# Designing a minibinder for a NusG-like domain

The target was a NusG-like N-terminal domain-containing protein from Vibrionaceae, possibly just one domain of it. Its site combined a C-terminal helix, neighbouring strands and a loop.

Target sequence: MKRWYLVYCKRNEQLRAYQHLTNQSVECFYPKIKVMKTIKSKIQLVEEPLSPSYMFVSFDDQQSLLFSAIRSTRGVVDFVRFGAYPKEVPAELVAALKSYDSLSDRKFAPIDRGVEMNNNGGIEVVFKETCGERREYLFLQMLYQYKSDVVVNNEN

Starting minibinder, 90 residues: MEEFTEEDEKEAIKLMLKLAKKSPELKFHFKHLIVYLFLVGEPTEETEKEIEKEYKGKSPDFRKAVKLLIKAARDPEKLLEVAKKFYKSS

The predicted pose of the binder on its target:
Amino acid sequence: MKRWYLVYCKRNEQLRAYQHLTNQSVECFYPKIKVMKTIKSKIQLVEEPLSPSYMFVSFDDQQSLLFSAIRSTRGVVDFVRFGAYPKEVPAELVAALKSYDSLSDRKFAPIDRGVEMNNNGGIEVVFKETCGERREYLFLQMLYQYKSDVVVNNEN
Amino acid sequence: MEEFTEEDEKEAIKLMLKLAKKSPELKFHFKHLIVYLFLVGEPTEETEKEIEKEYKGKSPDFRKAVKLLIKAARDPEKLLEVAKKFYKSS
Repeated sequence: MKRWYLVYCKRNEQLRAYQHLTNQSVECFYPKIKVMKTIKSKIQLVEEPLSPSYMFVSFDDQQSLLFSAIRSTRGVVDFVRFGAYPKEVPAELVAALKSYDSLSDRKFAPIDRGVEMNNNGGIEVVFKETCGERREYLFLQMLYQYKSDVVVNNEN
Repeated sequence: MEEFTEEDEKEAIKLMLKLAKKSPELKFHFKHLIVYLFLVGEPTEETEKEIEKEYKGKSPDFRKAVKLLIKAARDPEKLLEVAKKFYKSS
């Protein structure tokens, strides 16, 4: 069964890691944002990764050779882990990030206005933050909020 | 109640900034640990043991900072405040 995990990327090598992992048929994903920047006294819209240090990867954790292959991929430092195995990332978080990432073609509006804050609040905050430094710790808060909010609720 | 105090926060930030300034490697390890703690949430005894095992060869100051970060992780708001100050200053 494939599960989602988080990997560290080497400085400025996230795209390289993505390309190499994709060439190995490893499903991976990193969300991107568009940020207004002043370049040579002109304001330009620039696309950059939401988090340049981290990327989501999906693989079958029963395949130990694939675990080793991902770790040795150019641009990858290691999985986010302590001990032998990495900590799983909720698939719901990855799905939500993919949905929000695809909204870059739209002017505004979250994924679902009717269900509002279906754990998208933390994601929206990160996508709206143009300061890379602030995005780093907002990204952390997003990880925690999705983990805490993924607990299956009962209608009881 | 008083698992992670204001004194703990000040000590954690002091140690982390001192060590990260001296060593890019230690700076990376703090960032790695912070990300992991947000990913797992409240650490279990097993999780704490795995973290401490990874860093058993590090200095006493580093290991103390690690223990303080683990303590902070039990309160996500406090862990976030430590992270903000660390990322902003480092």

All structures and binding outcomes here were computed, and none was measured experimentally. Each trial was compared with its parent, the best design up to that point.

## The target's loop and the rim of the site

Trial 1 changed binder Gly41 to Ile, Glu50 to Phe and Ile51 to Leu, and gave a large loss in predicted affinity. In the parent, Glu50 and Ile51 of helix 3 lay against target Phe82, while loop residue Gly41 grazed target Tyr144 and Lys147. The variant could not be placed reliably. Crowding around Phe82 or lost loop flexibility may have contributed.

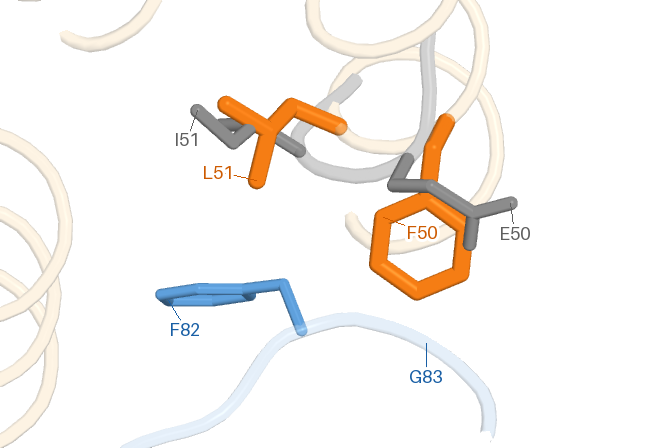
Binder Glu50 to Phe and Ile51 to Leu beside target Phe82 and Gly83, with old side chains gray, new ones orange and target residues blue. Dashes in these pictures mark polar contacts in a single prediction; only those that persist from model to model count as bonds in the text.

With binder Leu33 to Tyr, Leu39 to Thr and Glu50 to Asp applied in trial 2, modelled binding was greatly reduced. Leu33 and Glu50 had touched target Phe82, and Leu39 had rested against target Val80 and Lys87. No dependable complex emerged, so I can only infer that more polar or shorter side chains covered this loop poorly.

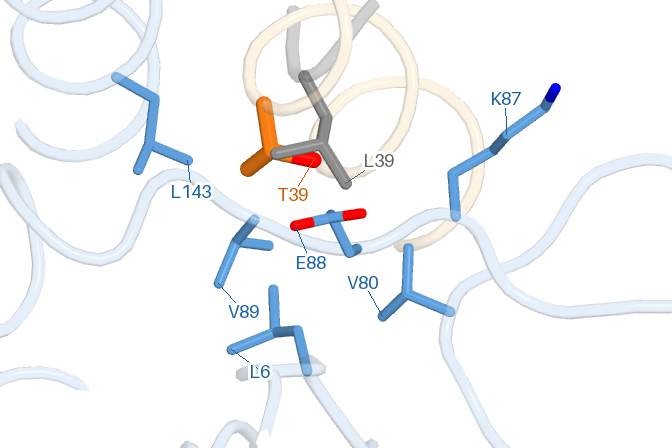
Binder Leu39 to Thr near target Val80, Lys87, Val89 and Leu143.

For trial 3, binder Lys31 to Asp, Val40 to Ala and Pro76 to Lys, binding was expected to decrease. Position 31 remained marginal, Ala40 still touched target Lys87, and Lys76 added a backbone hydrogen bond with target Tyr144. Binder Tyr87, however, lost target Glu136. Lys31 had sat near that glutamate, so an aspartate was plausibly the less suitable charge.

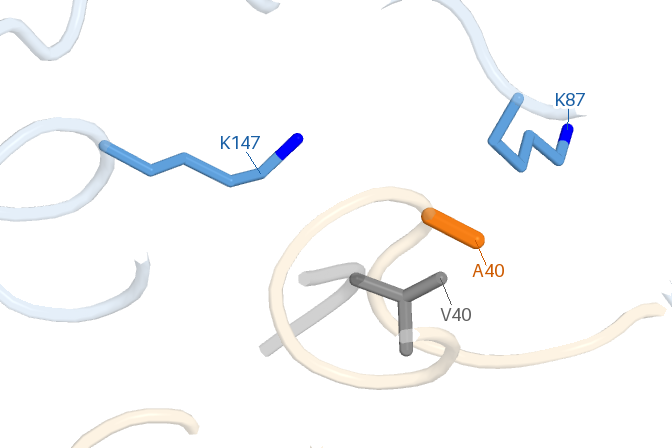
Binder Val40 to Ala beside target Lys87 and Lys147.

## The hydrophobic centre and its surroundings

In trial 4, binder Val35 to Leu, Phe38 to Leu and Gly57 to Asp improved predicted binding. Leu35, on helix 2, kept valine's contacts with target Tyr54, Val80 and Leu140 and also reached Leu143, probably filling this nonpolar hollow better. Leu38 met target Leu140 and Tyr144 as phenylalanine had, and position 57 stayed clear of the interface. Elsewhere, binder Glu77 gained a hydrogen bond to target Tyr144, binder Leu80 reached the same ring, and binder Glu50 met target Gly83. The three replacements, whose effects could not be separated, were carried into the new parent.

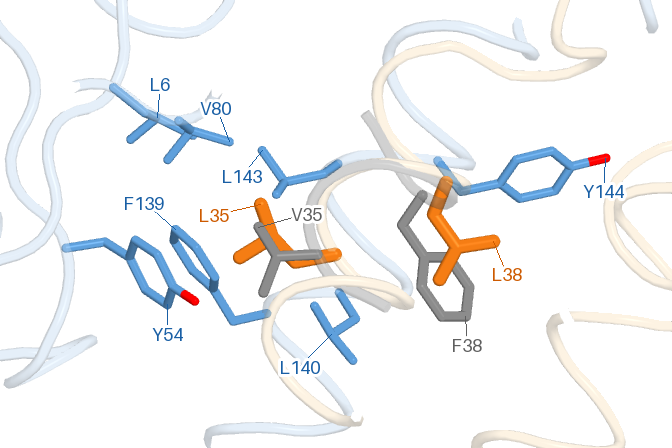
Binder Val35 to Leu and Phe38 to Leu among target Tyr54, Val80, Leu140, Leu143 and Tyr144.

Trial 5 combined binder Leu35 to Phe, Tyr36 to Phe and Ala83 to Lys, and computed affinity fell steeply. The parent's Leu35 occupied the hollow, Tyr36 lay along target Val80, Arg81 and Phe82, and Ala83 touched target Tyr137. The variant's placement was too uncertain to interpret, though added bulk at 35 or 83 could have obstructed a close fit.

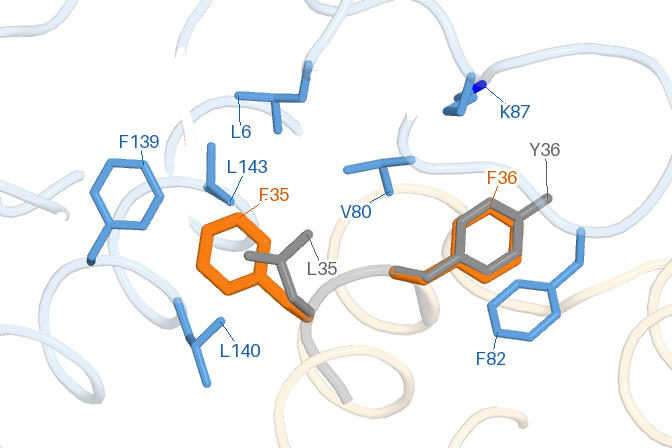
Binder Leu35 to Phe and Tyr36 to Phe, laid onto the parent's pose, near target Val80, Phe82, Leu140 and Leu143.

With binder Leu33 to Val, Gly41 to Arg and Pro76 to Lys in trial 6, binding was predicted to be reduced. Val33 kept target Phe82, Lys76 kept target Tyr144, and Arg41 reached target Val151, where glycine had only brushed Lys147. But binder Leu35 lost target Leu143, binder Leu39 lost target Val89, and binder Glu77 lost its hydrogen bond. The new peripheral contact apparently did not repay a looser centre.

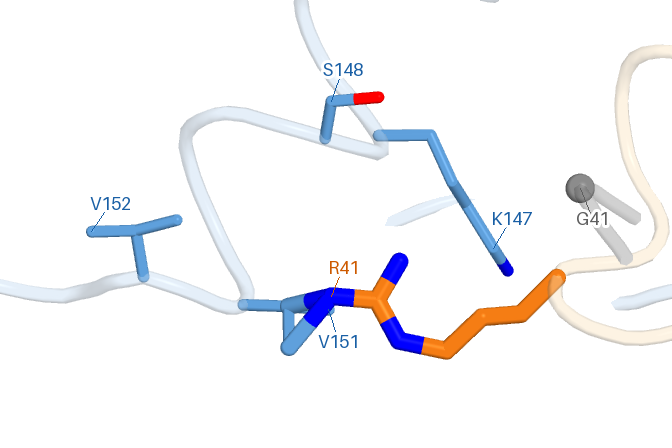
Binder Gly41 to Arg near target Lys147, Ser148, Val151 and Val152.

Once binder Leu35 to Ala, Glu50 to Ala and Lys84 to Met were made in trial 7, expected binding dropped below the parent's. Ala35 retained only target Leu140, and Ala50 no longer reached target Phe82 or Gly83. Met84 touched target Tyr137 as lysine had, while binder Lys31 lost a salt bridge to target Glu136. Both alanines probably left useful surface uncovered.

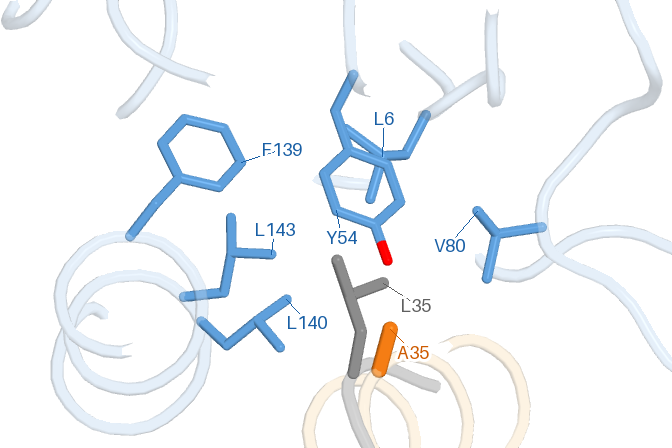
Binder Leu35 to Ala facing target Tyr54, Val80, Leu140 and Leu143.

Binder Phe28 to Leu, Leu35 to Ile and Glu77 to Val weakened modelled binding in trial 8. Leu28 still met target Tyr8, and Ile35 kept all of leucine's partners while adding target Leu6. Val77, though, gave up both the hydrogen bond and the packing with target Tyr144, and binder Ala83 and Tyr87 came away from target Tyr137. The cost may have lain in helix 5's poorer hold on the target helix.

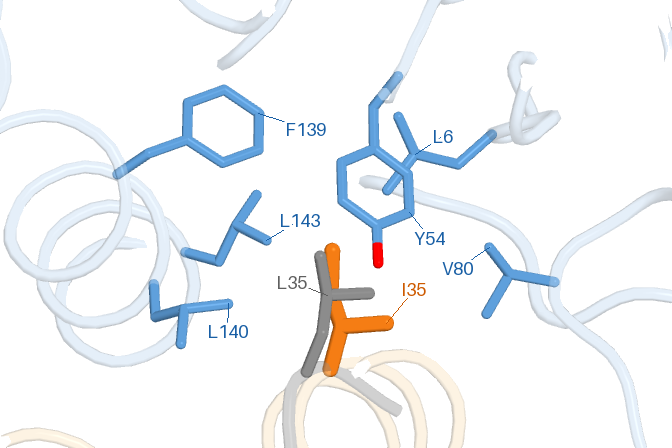
Binder Leu35 to Ile among target Leu6, Tyr54, Val80, Leu140 and Leu143.

## The target's strands and Phe82

Trial 9, binder His32 to Asn, Leu35 to Tyr and Pro76 to Glu, brought a large loss in predicted affinity. His32 had contacted target Tyr8, Tyr54, Val80 and Phe82 and hydrogen-bonded to Tyr54, whereas asparagine merely skimmed Tyr54 and Val80. Tyr35 extended to target Leu6 and Phe139, and Glu76 formed a hydrogen bond with target Tyr144 as binder Glu77 lost its own. Binder Glu50 also left the target loop. The extra contacts seemingly could not make up for the missing histidine ring, or came with crowding.

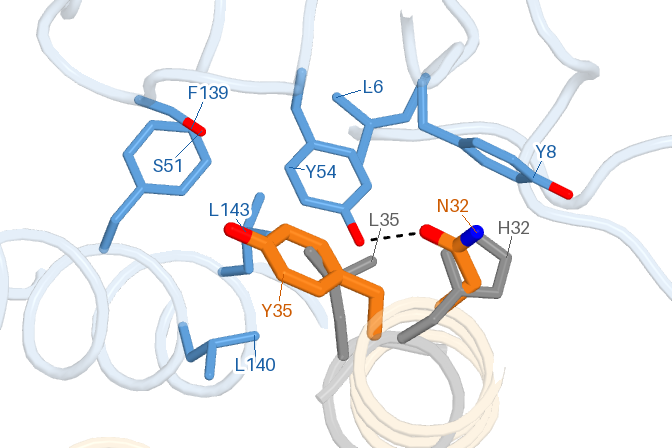
Binder Leu35 to Tyr and His32 to Asn among target Leu6, Tyr8, Tyr54, Phe139 and Leu140.

With binder His32 to Ala, Tyr36 to Phe and Glu50 to Asp in trial 10, computed binding was much reduced. Ala32 kept only target Tyr8, and the shorter Asp50 touched target Gly83 but missed Phe82. Phe36 preserved tyrosine's contacts, while binder Glu77 again lost its hydrogen bond. This also suggested a need for histidine's shape and polarity, although position 32 was never changed alone.

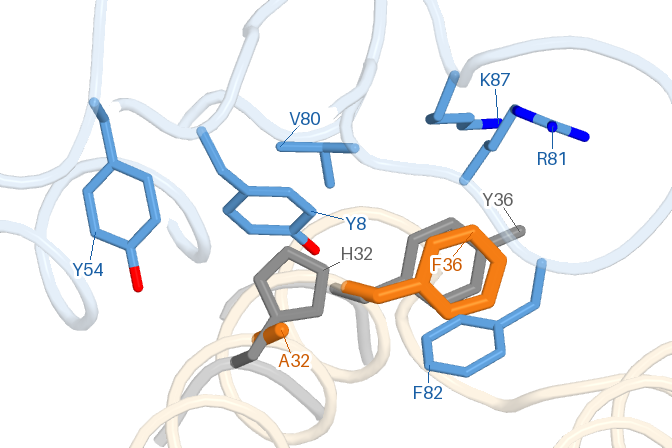
Binder Tyr36 to Phe and His32 to Ala near target Tyr8, Tyr54, Val80, Arg81 and Phe82.

For trial 11, binder Phe28 to Ile, Leu33 to Phe and Glu50 to Met, binding was expected to fall far below the parent's. Phe28 had leaned against target Tyr8, and Leu33 and Glu50 against target Phe82. With no trustworthy model of the complex, the cause stayed open, but making the residues around Phe82 bulkier or greasier had not sufficed.

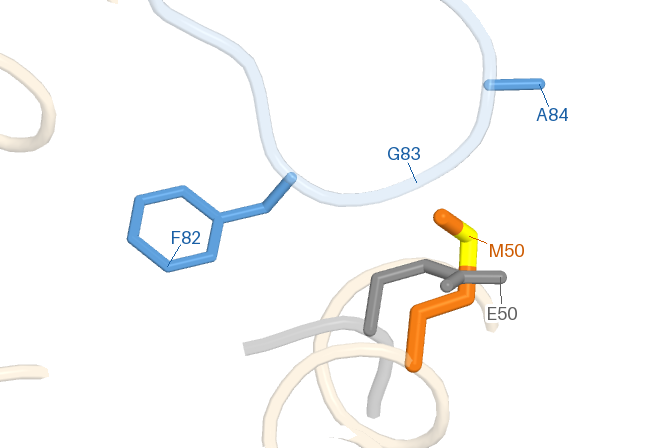
Binder Glu50 to Met, laid onto the parent's pose, beside target Phe82, Gly83 and Ala84.

## Along the target's helix

In trial 12, binder Ile13 to Val, Leu35 to Val and Pro76 to Leu weakened predicted binding. Position 13 lay outside the interface, and Leu76 kept proline's contact with target Tyr144. The shorter Val35 held target Tyr54 and Val80 but lost Leu140 and Leu143, supporting the idea that reach mattered there. Binder Ala83 also lost target Tyr137, and binder Lys31 approached the like-charged target Arg11.

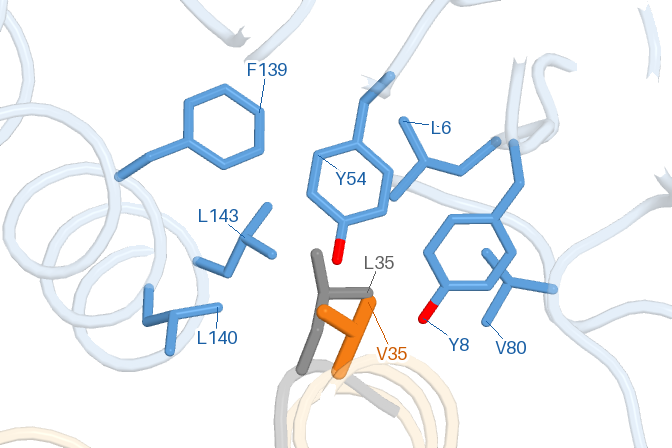
Binder Leu35 to Val among target Tyr54, Val80, Leu140 and Leu143.

Trial 13 changed binder Tyr55 to Phe, Pro76 to Tyr and Tyr87 to His, with a sharp drop in modelled affinity. Phe55 and Tyr76 kept target Phe82 and Tyr144, respectively. Binder Tyr87 had spanned target Glu136, Tyr137 and Leu140, but the smaller, more polar histidine touched only Tyr137, a likely source of the loss. Binder Lys31 also lost its salt bridge, and binder Leu39 traded target Lys87 for a backbone hydrogen bond with Lys147.

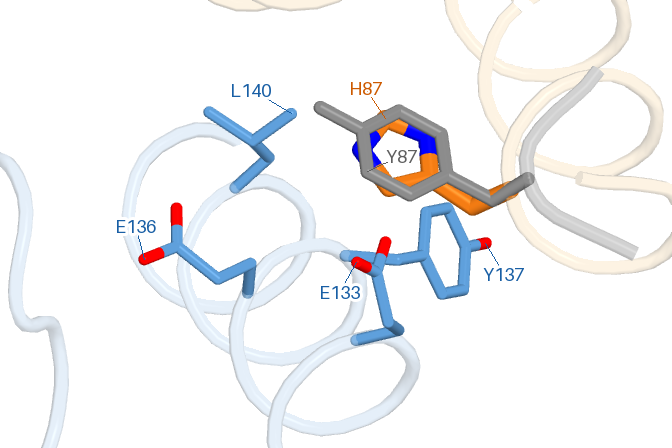
Binder Tyr87 to His beside target Glu133, Glu136, Tyr137 and Leu140.

With binder Leu35 to Ile, Glu77 to Gln and Lys84 to Ala in trial 14, predicted binding was reduced. Ile35 again added target Leu6, and Ala84 still touched target Tyr137, though binder Ala83 no longer did. Gln77 only grazed target Tyr144, without glutamate's hydrogen bond. Since both Ile35 variants also lost Glu77, isoleucine itself could not be judged.

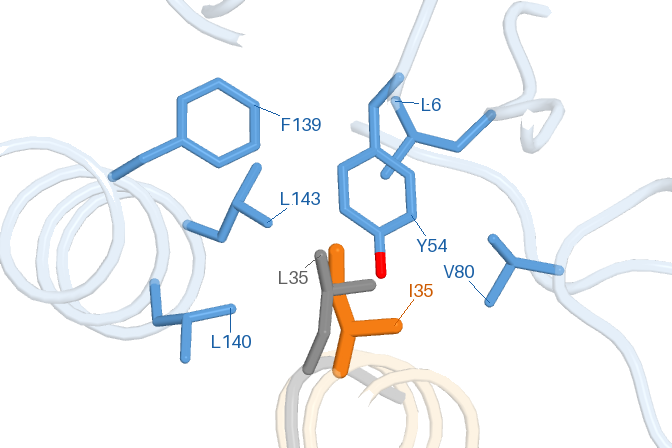
Binder Leu35 to Ile near target Leu6, Tyr54, Val80, Phe139 and Leu143.

For trial 15, binder Pro76 to Leu, Lys84 to Gly and Lys88 to Leu, binding was expected to increase. Leu76 stayed against target Tyr144, and Gly84 all but lost target Tyr137. Leu88 met target Arg134, which Lys88 had not steadily touched, perhaps because leucine could lie along the arginine without charge repulsion. Binder Lys27 gained a salt bridge to target Glu133, and binder Leu39 a backbone hydrogen bond with target Lys147. Binder Leu35 exchanged target Leu143 for Leu6, and binder Leu38 lost target Tyr144. The gain belonged to the three replacements together, and all were kept.

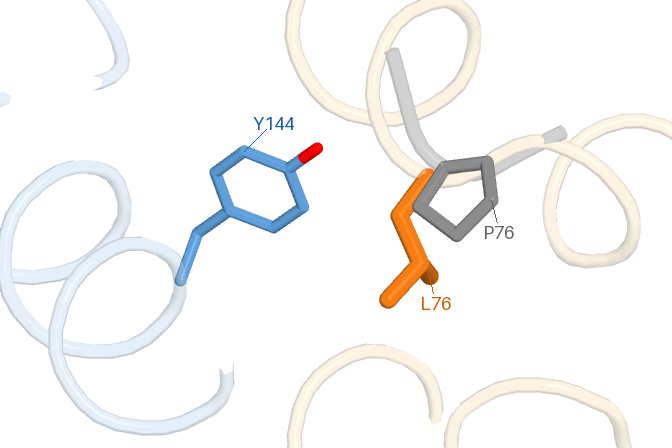
Binder Pro76 to Leu beside target Tyr144.

## What the target wants from a binder

The best design combined the replacements of trials 4 and 15. It was predicted to bind far better than the start, with a confidently modelled interface.

Final sequence: MEEFTEEDEKEAIKLMLKLAKKSPELKFHFKHLILYLLLVGEPTEETEKEIEKEYKDKSPDFRKAVKLLIKAARDLEKLLEVAGKFYLSS

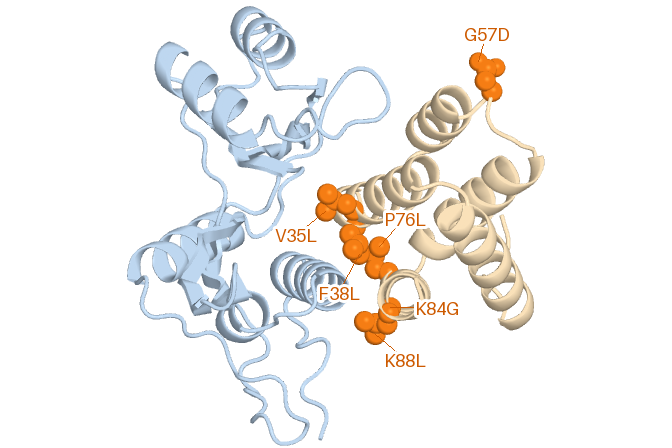
The final complex, with the target pale blue, the binder pale orange and side chains that differ from the start as orange spheres.

Every trial changed several residues, so preferences at single positions remain inferences. At the centre, the predictions favored a medium-sized aliphatic side chain, Leu35, against target Leu6, Tyr54 and Leu140, flanked by binder Leu38 and Leu39. They favored binder His32 for its ring and hydrogen bond to target Tyr54, and Phe28 beside target Tyr8. Target Phe82 was best left surrounded by binder Leu33, Tyr36, Glu50, Ile51, Glu54 and Tyr55.

Along the target helix, the favored arrangement put binder Leu76, Glu77 and Leu80 against Tyr144, a large aromatic at binder 87 across Glu136, Tyr137 and Leu140, and a nonpolar residue at binder 88 beside Arg134. Binder Lys27 and Lys31 supplied positive charge opposite target Glu133 and Glu136.

The predictions argued against small or aromatic side chains at binder 35, smaller ones at 32 or 87, an acid at 31, and replacing Leu33, Glu50 or Glu77. New contacts tended not to help when established ones were lost around them.